The target is a HicB-like antitoxin from Alphaproteobacteria, possibly a single domain of it: MYRVWYWAMIDRDSDGRVVASVPDLDDVAVSASSEKDALAHLTVLAAERVRAAVEGGQRVPGRRHFTELPSRFRTKEIGRAIIPVEVGRTAAWPAPPFEMSP

The starting binder is a nanobody: QVQLVESGGGVVQPGRSLRLSCAASGSISSILMMGWYRQAPGKQRELVASIITRNDVTNYADSVKGRFTISRDNSKNTMYLQMNSLKPEDTAVYYCYALKDRGGGGSKYRADLYWGQGTQVTVSS

Here is the predicted structure of the unmutated complex.
């Protein structure tokens, strides 16, 4: 079991909710009322996304460079964070993410 | 469009057990993950346990491993948290949560977070 760090993009949608997503994990995303909630639950959901990919015979996706993160047209980007994603059957509860301003 | 109702909280002595329930209703057909978080007075909210609906993979915070067990009853759309060997440090409001796939949106793993009103658990002698 090991940890891989991915960039999460943090956006605000037209309804005012916070959306956190991981472009390198096929835009796995969580929408919530706060950044903290979105990131915490995204970290857990991302680990399941990676687990499902590995079970299906796919390699663990690589992390793109910060400058290669996509532009969003229908949401306002409000931040970016690097999040820890556990890979393995007995993943520990992930470490808290920290944020970076764009 | 998802409603979550917690029950089973209360006041118990250290070393005792409680079982929390979370009943889900509304548009529940595409819930990807359910779980529990808790918040004690003066502390930050922490994730306690989660369960993935497609494969029943569970995760636990280190502070509750070996004492708490999350489970689901698929026929009743109800999730449980069995809390054994309770300690004063477990005193908190416990919230059920669910991550629901948006449906029709693209990625299978784009989810909206829903949570309940919370149930108080107090462990005190």
């Amino acid at each position: 079991m090991y940890r891989v760090w991915y960039w999460a993009m943090i956006d605000r949608d037209s309804d005012g909710r916070v959306v956190a997503s991981v472009p390198d994990l096929d835009d796995v995303a969580v929408s919530a009322s706060s950044e903290k909630d979105a990131l915490a639950h995204l970290t857990v959901l991302a680990a399941e996304r990676v687990r499902a990919a590995v079970e299906g015979g796919q390699r663990v996706p690589g992390r793109r460079h910060f400058t290669e993160l996509p532009s969003r047209f229908r949401t306002k980007e409000i931040g970016r964070a690097i999040i820890p994603v556990e890979v393995g059957r007995t993943a520990a509860w992930p470490a808290p993410p920290f944020e970076m301003s764009p | 469009q998802v409603q979550l109702v917690e029950s089973g909280g209360g006041v118990v002595q250290p070393g005792r057990s409680l079982r929390l329930s979370c009943a889900a209703s509304g548009s529940i057909s595409s819930i990807l993950m359910m779980g529990w978080y808790r918040q004690a007075p003066g502390k930050q909210r922490e994730l306690v346990a989660s369960i993935i609906t497609r494969n029943d993979v569970t995760n636990y915070a280190d502070s509750v491993k070996g004492r708490f067990t999350i489970s689901r009853d698929n026929s009743k759309n109800t999730m449980y948290l069995q809390m054994n060997s309770l300690k004063p440090e477990d005193t908190a409001v416990y919230y059920c949560y669910a991550l629901k796939d948006r449906g029709g949106g693209g990625s299978k793993y784009r989810a909206d977070l829903y949570w309940g009103q919370g149930t108080q658990v107090t462990v005190s002698s």

The site combines a strand and a helix of the target. The nanobody's CDR3 pairs with the strand at Ala29 and Ser31, while its side chains reach the helix from Asp37 to Arg49. CDR2 meets the same helix around Glu48 and Arg51. Residues are numbered sequentially along each chain, without an antibody scheme, and substitutions are always in the nanobody. Every structure described here, and every gain, loss or tie, is a computed estimate rather than a measurement.

The first mutant combines Arg54Ala in CDR2 with Asp112Trp in CDR3. Arg54 forms salt bridges with the target's Glu48 and Glu55, and Asp112 forms one with its Arg17. The mutant scores below the starting design and has no reliably modelled binding mode. Lost charge pairing is a plausible cause, though neither substitution is tested alone.

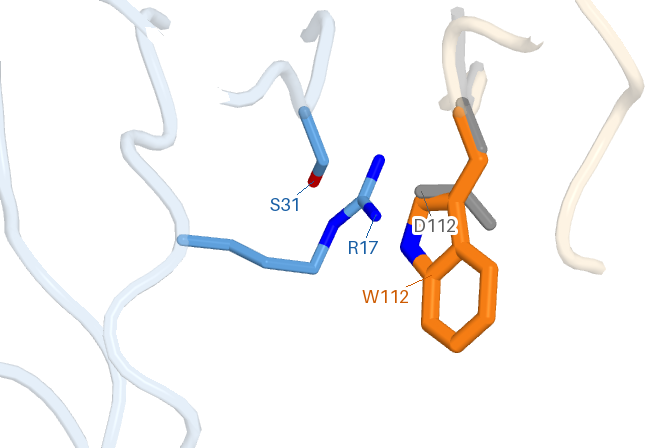
Asp112Trp near Arg17 and Ser31, with the old side chain in gray, the new one in orange and target residues in blue. The close-ups each come from a single predicted structure, whose polar contacts are dashed; the description keeps to bonds found in a majority of the models.

Arg110Phe, Ala111Leu, Asp112Glu and Leu113Glu rewrite a continuous stretch of CDR3. The original residues run along the target's Ala29 and Ser31, with Asp112 paired to Arg17 and Leu113 resting against Ala32, Asp37 and His41. Together the substitutions are predicted to be harmful, and the docking becomes uncertain. Glutamate at 113 would put a negative charge near the target's Asp37, which is one possible explanation.

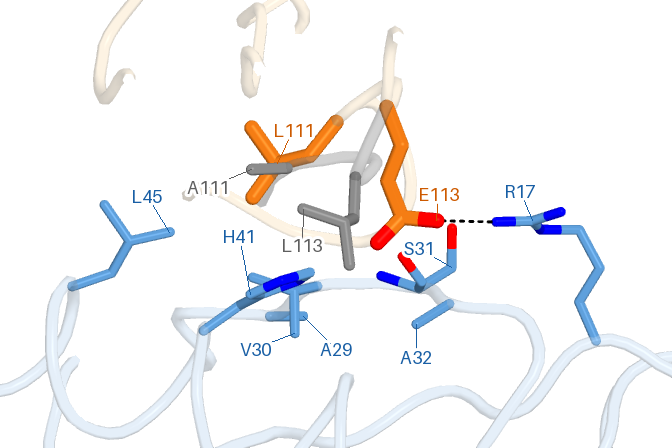
Leu113Glu and Ala111Leu beside the target's Ala29 to Ala32, His41 and Leu45.

Val57Thr alters a CDR2 residue that lies against the target's Arg51. This mutant is expected to be a stronger binder and becomes the current lead. Threonine only grazes Arg51, so no new contact accounts for the gain. It keeps valine's shape while adding a hydroxyl, which may suit an exposed position beside a charged residue.

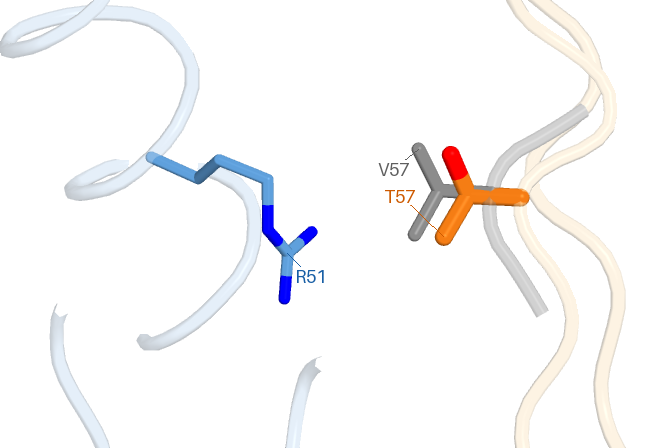
Val57Thr next to the target's Arg51.

In the current lead, Asn55 brushes the target's Glu48 and Ser107 brushes its Asp26. The mutant carrying Asn55Leu and Ser107Asn is inferior by the score, with no dependable placement on the target. Leucine cannot offer the hydrogen bond to Glu48 that Asn55 makes in the starting design, but such faint contacts explain little.

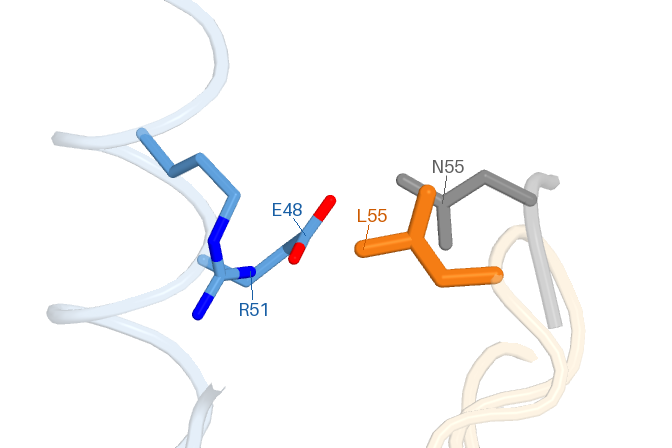
Asn55Leu near the target's Glu48 and Arg51.

Leu32Phe, Ile52Tyr, Tyr97Glu and Asp101Phe involve all three CDRs. Leu32 just reaches the target's Leu45, Ile52 leans on Glu48, Tyr97 lies against His41, and Asp101 has no persistent partner. The combination scores far above the current lead and replaces it.

The nanobody settles into a different position. Tyr52 now meets the target's Ala92, Trp93 and Pro94, Phe101 covers Pro96 and Pro97, and Phe32 grazes Trp93. Glu97 hydrogen-bonds to the target's His41. In exchange, the nanobody's Leu47 leaves Trp93 and its Leu99 leaves Val30. Aromatic rings fit well against proline and tryptophan, so engaging the target's proline-rich tail probably contributes, although no single substitution can be credited.

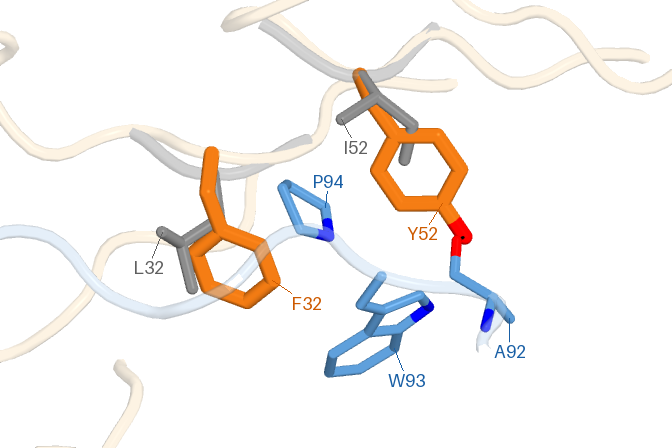
Ile52Tyr and Leu32Phe with the target's Ala92, Trp93 and Pro94, the old binder superimposed on the new pose.

The next mutant joins Phe32Ile to Gly106Leu, Ser107Ala and Lys108Arg. Phe32 has its light contact with the target's Trp93, while the three CDR3 residues have no lasting contacts. This set is predicted to destabilize the complex. Ile32 skims the target's Leu45 instead, Arg108 skims Asp26 and Asp27, and Leu106 and Ala107 find no partner. Losing the ring or a flexible glycine could matter, but the contacts do not settle the question.

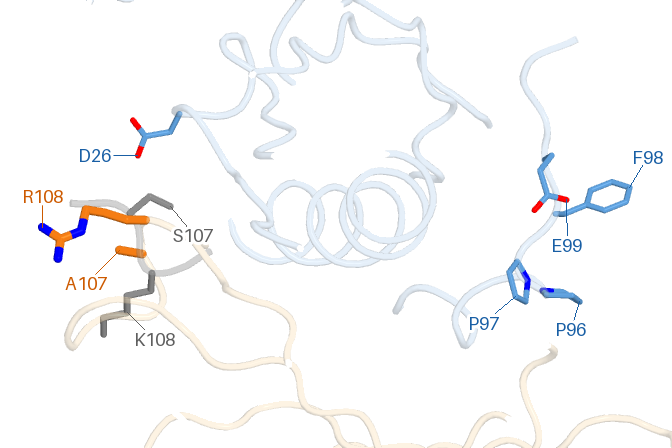
Lys108Arg and Ser107Ala with the target's Asp26 and Pro96 to Glu99.

Ile31Phe and Met33Leu flank Phe32 in CDR1, and neither original residue holds a contact with the target in the current lead. The pair is superior by the score and is carried forward. Phe31 stays off the target, and Leu33 only brushes its His41 and Pro96.

The benefit appears to be indirect, because the binding position changes again. Phe32 gains close contact with the target's Val44 and Glu48, and framework Arg45 meets its Met100, while Tyr52 gives up its packing against Pro94. The substitutions may help by changing how CDR1 presents the ring between them.

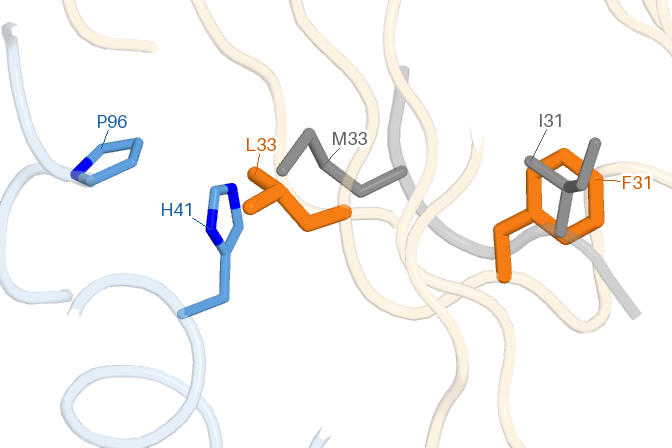
Met33Leu and Ile31Phe with the target's His41 and Pro96.

Phe32Asn and Phe101Asn exchange two rings for small amides. In the current lead, Phe32 sits among the target's Val44, Leu45, Glu48 and Trp93, and Phe101 now rests on Leu45. The mutant is expected to be a much weaker binder. Asn32 loses hold of the target, and Asn101 merely grazes its Phe98. The nanobody moves, gaining contacts with the target's Ser31 and Arg17 but losing those of Arg45 with Met100 and Tyr52 with Val44. Asparagine is probably too small and polar to cover this hydrophobic face of the helix.

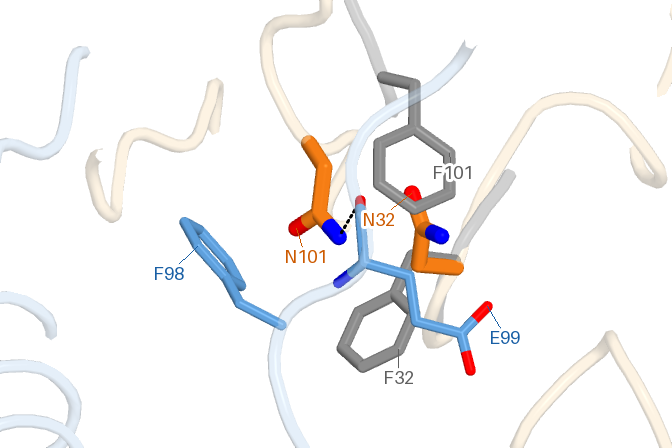
Phe32Asn and Phe101Asn with the target's Phe98 and Glu99, the old binder overlaid on the new pose.

Phe32Trp enlarges the ring between the target's helix and Trp93, and Asp112Arg reverses the charge of a residue now in slight contact with the target's Ser31. The result scores far below the current lead. Trp32 keeps the target's Leu45, Glu48 and Trp93 but loses Val44. Arg112 presses against Ser31 and the positively charged Arg17. Repulsion, a poorer ring fit or both could be responsible.

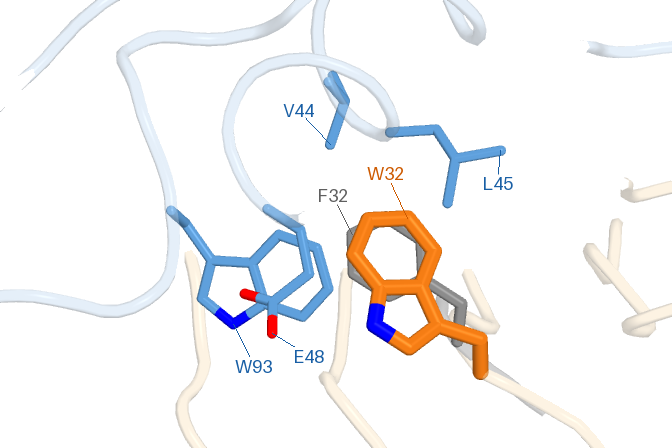
Phe32Trp among the target's Val44, Leu45, Glu48 and Trp93.

Arg54Tyr replaces a residue that no longer makes its original salt bridges and now lies near the like charge of the target's Arg51. The substitution is predicted to be harmless but no improvement, so the lead is unchanged. Tyr54 hydrogen-bonds to the target's Glu48 and lies against Trp93. These favorable-looking contacts bring no net gain, which suggests that position 54 contributes little in this binding mode.

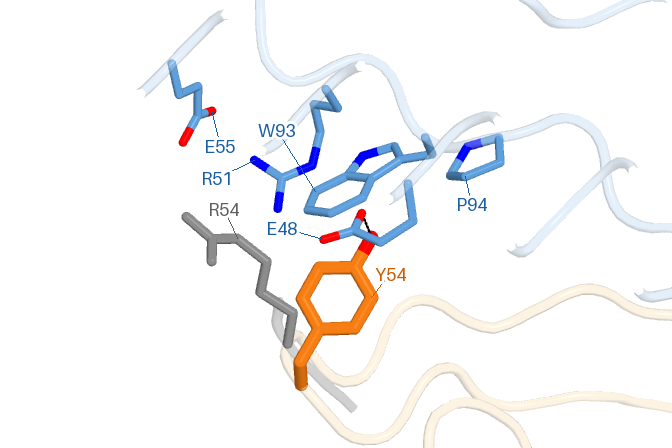
Arg54Tyr with the target's Glu48, Arg51, Glu55, Trp93 and Pro94.

Arg54Asn removes the same charge near the target's Arg51, this time together with Arg110Trp. Arg110 forms a salt bridge with the target's Asp27 and a hydrogen bond to the backbone of Asp26. The mutant scores about level with the current lead, which is retained. Asn54 makes only glancing contacts, while Trp110 lies over the target's Val19 and Ala29 and hydrogen-bonds to Ser31. Nonpolar contact along the strand may compensate for the lost charge pair.

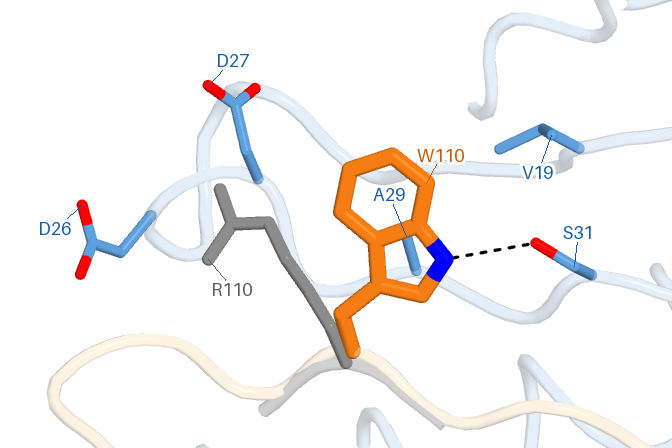
Arg110Trp with the target's Val19, Asp26, Asp27, Ala29 and Ser31.

Arg102Leu and Tyr109Phe both fall in CDR3. Arg102 brushes the target's Ser31, whereas Tyr109 nestles among Val28, Leu45, Glu48 and Arg49 and bonds to Ala29 backbone to backbone. The pair is predicted neither to stabilize nor to destabilize the complex appreciably, and is not adopted. Leu102 is out of contact, while Phe109 preserves the tyrosine's interactions and adds the target's Ala52. The ring evidently matters more here than the hydroxyl.

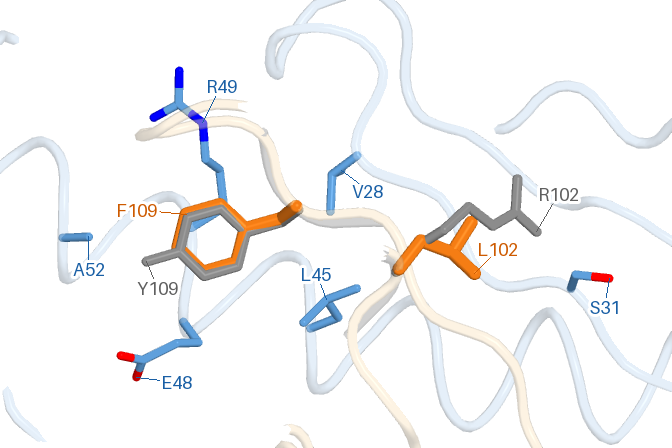
Tyr109Phe and Arg102Leu with the target's Val28, Ser31, Leu45, Glu48, Arg49 and Ala52.

Another mutant combines Arg54His, Phe101Arg, Tyr109Asn and Leu113Arg. Arg54 is near the target's Arg51, Phe101 and Tyr109 share its Leu45, and Leu113 lies against Ala32, Asp37 and His41. The mutant is far inferior by the score, and no trustworthy complex emerges. Since position 54 tolerates other residues, the likelier cause is the replacement of three hydrophobic CDR3 side chains with polar or charged ones.

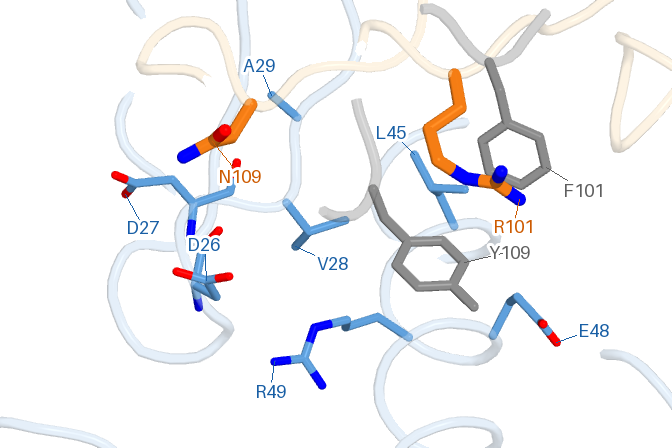
Tyr109Asn and Phe101Arg with the target's Asp26 to Ala29, Leu45, Glu48 and Arg49, the mutant superimposed on the earlier design's pose.

Arg102Thr and Ala111Thr each introduce a threonine. Arg102 has only its slight contact with the target's Ser31, while Ala111 makes backbone hydrogen bonds with Ala29 and Ser31. The pair is predicted to be very harmful, leaving the binding mode unresolved. Suspicion falls on position 111, since Arg102 could be exchanged for leucine in an earlier mutant. A branched side chain may crowd the target enough to disturb strand pairing.

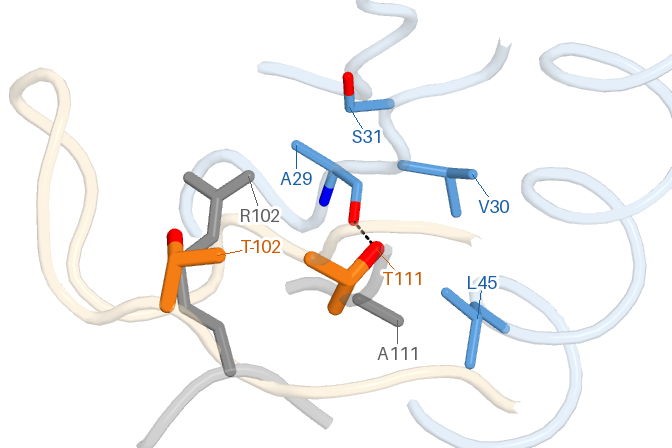
Ala111Thr and Arg102Thr with the target's Ala29, Val30, Ser31 and Leu45.

Leu99Phe and Leu113Phe enlarge two leucines that border the target's His41. In the current lead, Leu99 again touches the target's Val30, and Leu113 touches Ala32 and Asp37 while its backbone bonds to Ser31. A much weaker binder is expected, and the model cannot place it with confidence. Both substitutions preserve hydrophobicity, so size or shape is the probable obstacle at one or both positions.

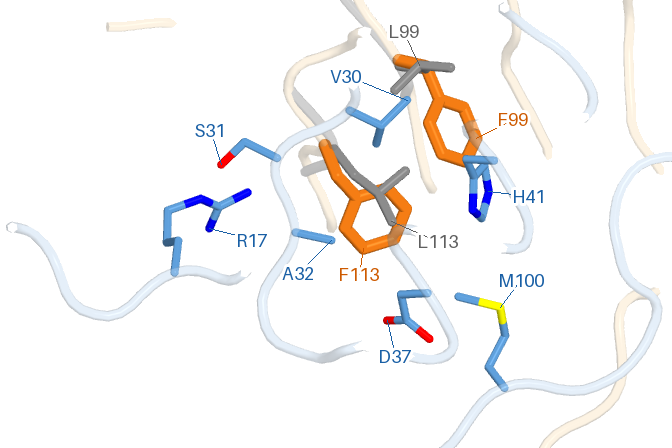
Leu113Phe and Leu99Phe around the target's Val30, Ala32, Asp37 and His41, the mutant overlaid on the earlier design's pose.

Phe32Thr, Tyr52Ile, Arg54Met and Tyr109Arg replace three rings and the arginine near the target's Arg51. Phe32 and Tyr52 both contact the target's Val44 and Trp93, and Tyr109 lies between its strand and helix. This mutant is predicted to destabilize the complex severely and lacks a well-defined docking. The loss of aromatic surface is a likely reason, and Arg109 would also approach the target's positive Arg49.

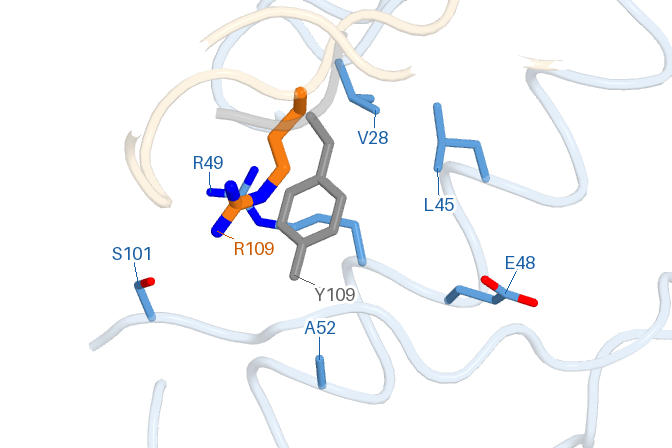
Tyr109Arg with the target's Val28, Leu45, Glu48, Arg49 and Ala52.

Phe32Val, Asn59Phe, Ala111Leu and Leu113Phe all introduce nonpolar side chains. Phe32 spans the target's helix and Trp93, Asn59 has no regular partner, and Ala111 and Leu113 pair with the target's strand. The mutant scores far below the current lead, again without a credible binding mode. The causes cannot be separated, but the result fits the other losses that accompany a smaller residue at 32 or larger ones at 111 and 113.

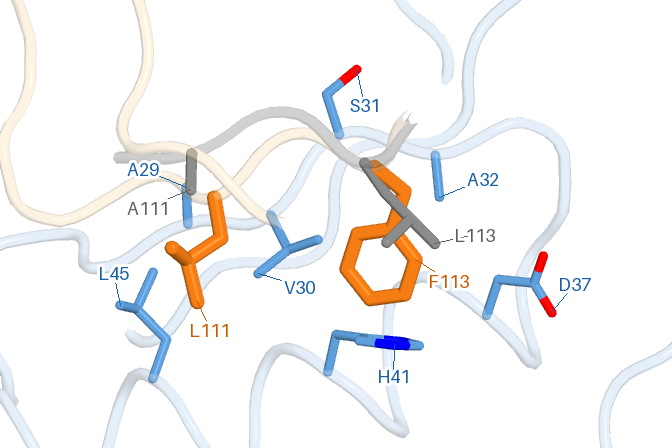
Leu113Phe and Ala111Leu along the target's Ala29 to Ala32, His41 and Leu45, the mutant superimposed on the earlier design's pose.

The best design overall carries Ile31Phe, Leu32Phe, Met33Leu, Ile52Tyr, Val57Thr, Tyr97Glu and Asp101Phe. It scores far above the starting nanobody, and its interface is predicted with confidence.

Its sequence is: QVQLVESGGGVVQPGRSLRLSCAASGSISSFFLMGWYRQAPGKQRELVASIYTRNDTTNYADSVKGRFTISRDNSKNTMYLQMNSLKPEDTAVYYCEALKFRGGGGSKYRADLYWGQGTQVTVSS

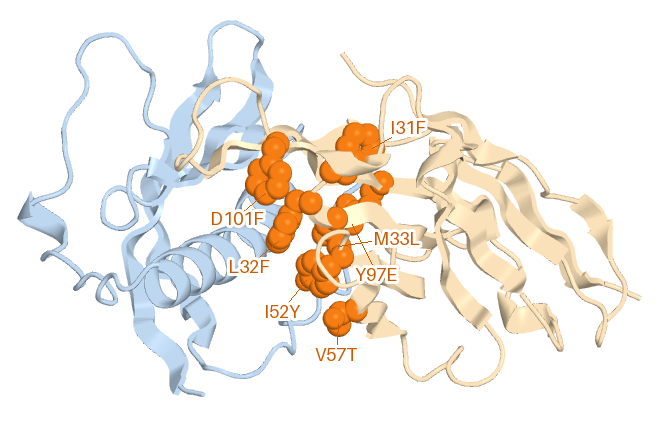
The whole final complex, with the target in pale blue, the binder in pale orange and the side chains that differ from the start as orange spheres.

For this target, the predictions favor a binder that pairs with the exposed strand, covers the neighboring helix and engages the proline-rich tail. CDR3 supplies the pairing, through the backbone of residues 109, 111 and 113, to the target's Ala29 and Ser31. Its preferred side chains are tyrosine or phenylalanine at 109, a small alanine at 111, and leucine at 99 and 113, with Glu97 hydrogen-bonding to the target's His41.

Phe32, Tyr52 and Phe101 provide the aromatic cover for the target's Val44, Leu45 and Trp93. The nanobody's Tyr37, Arg45, Leu47, Ser50 and Trp115 hold the target's tail from Pro96 to Met100. Threonine is favored over valine at 57, while positions 54, 102 and 110 accept some alternatives without a predicted gain.

The models argue against small or polar replacements for the interface rings, added bulk at 99, 111 or 113, charge at 113, and a positive residue facing the target's Arg17. Most of these warnings come from combined substitutions, so they apply more firmly to the pattern than to any one position.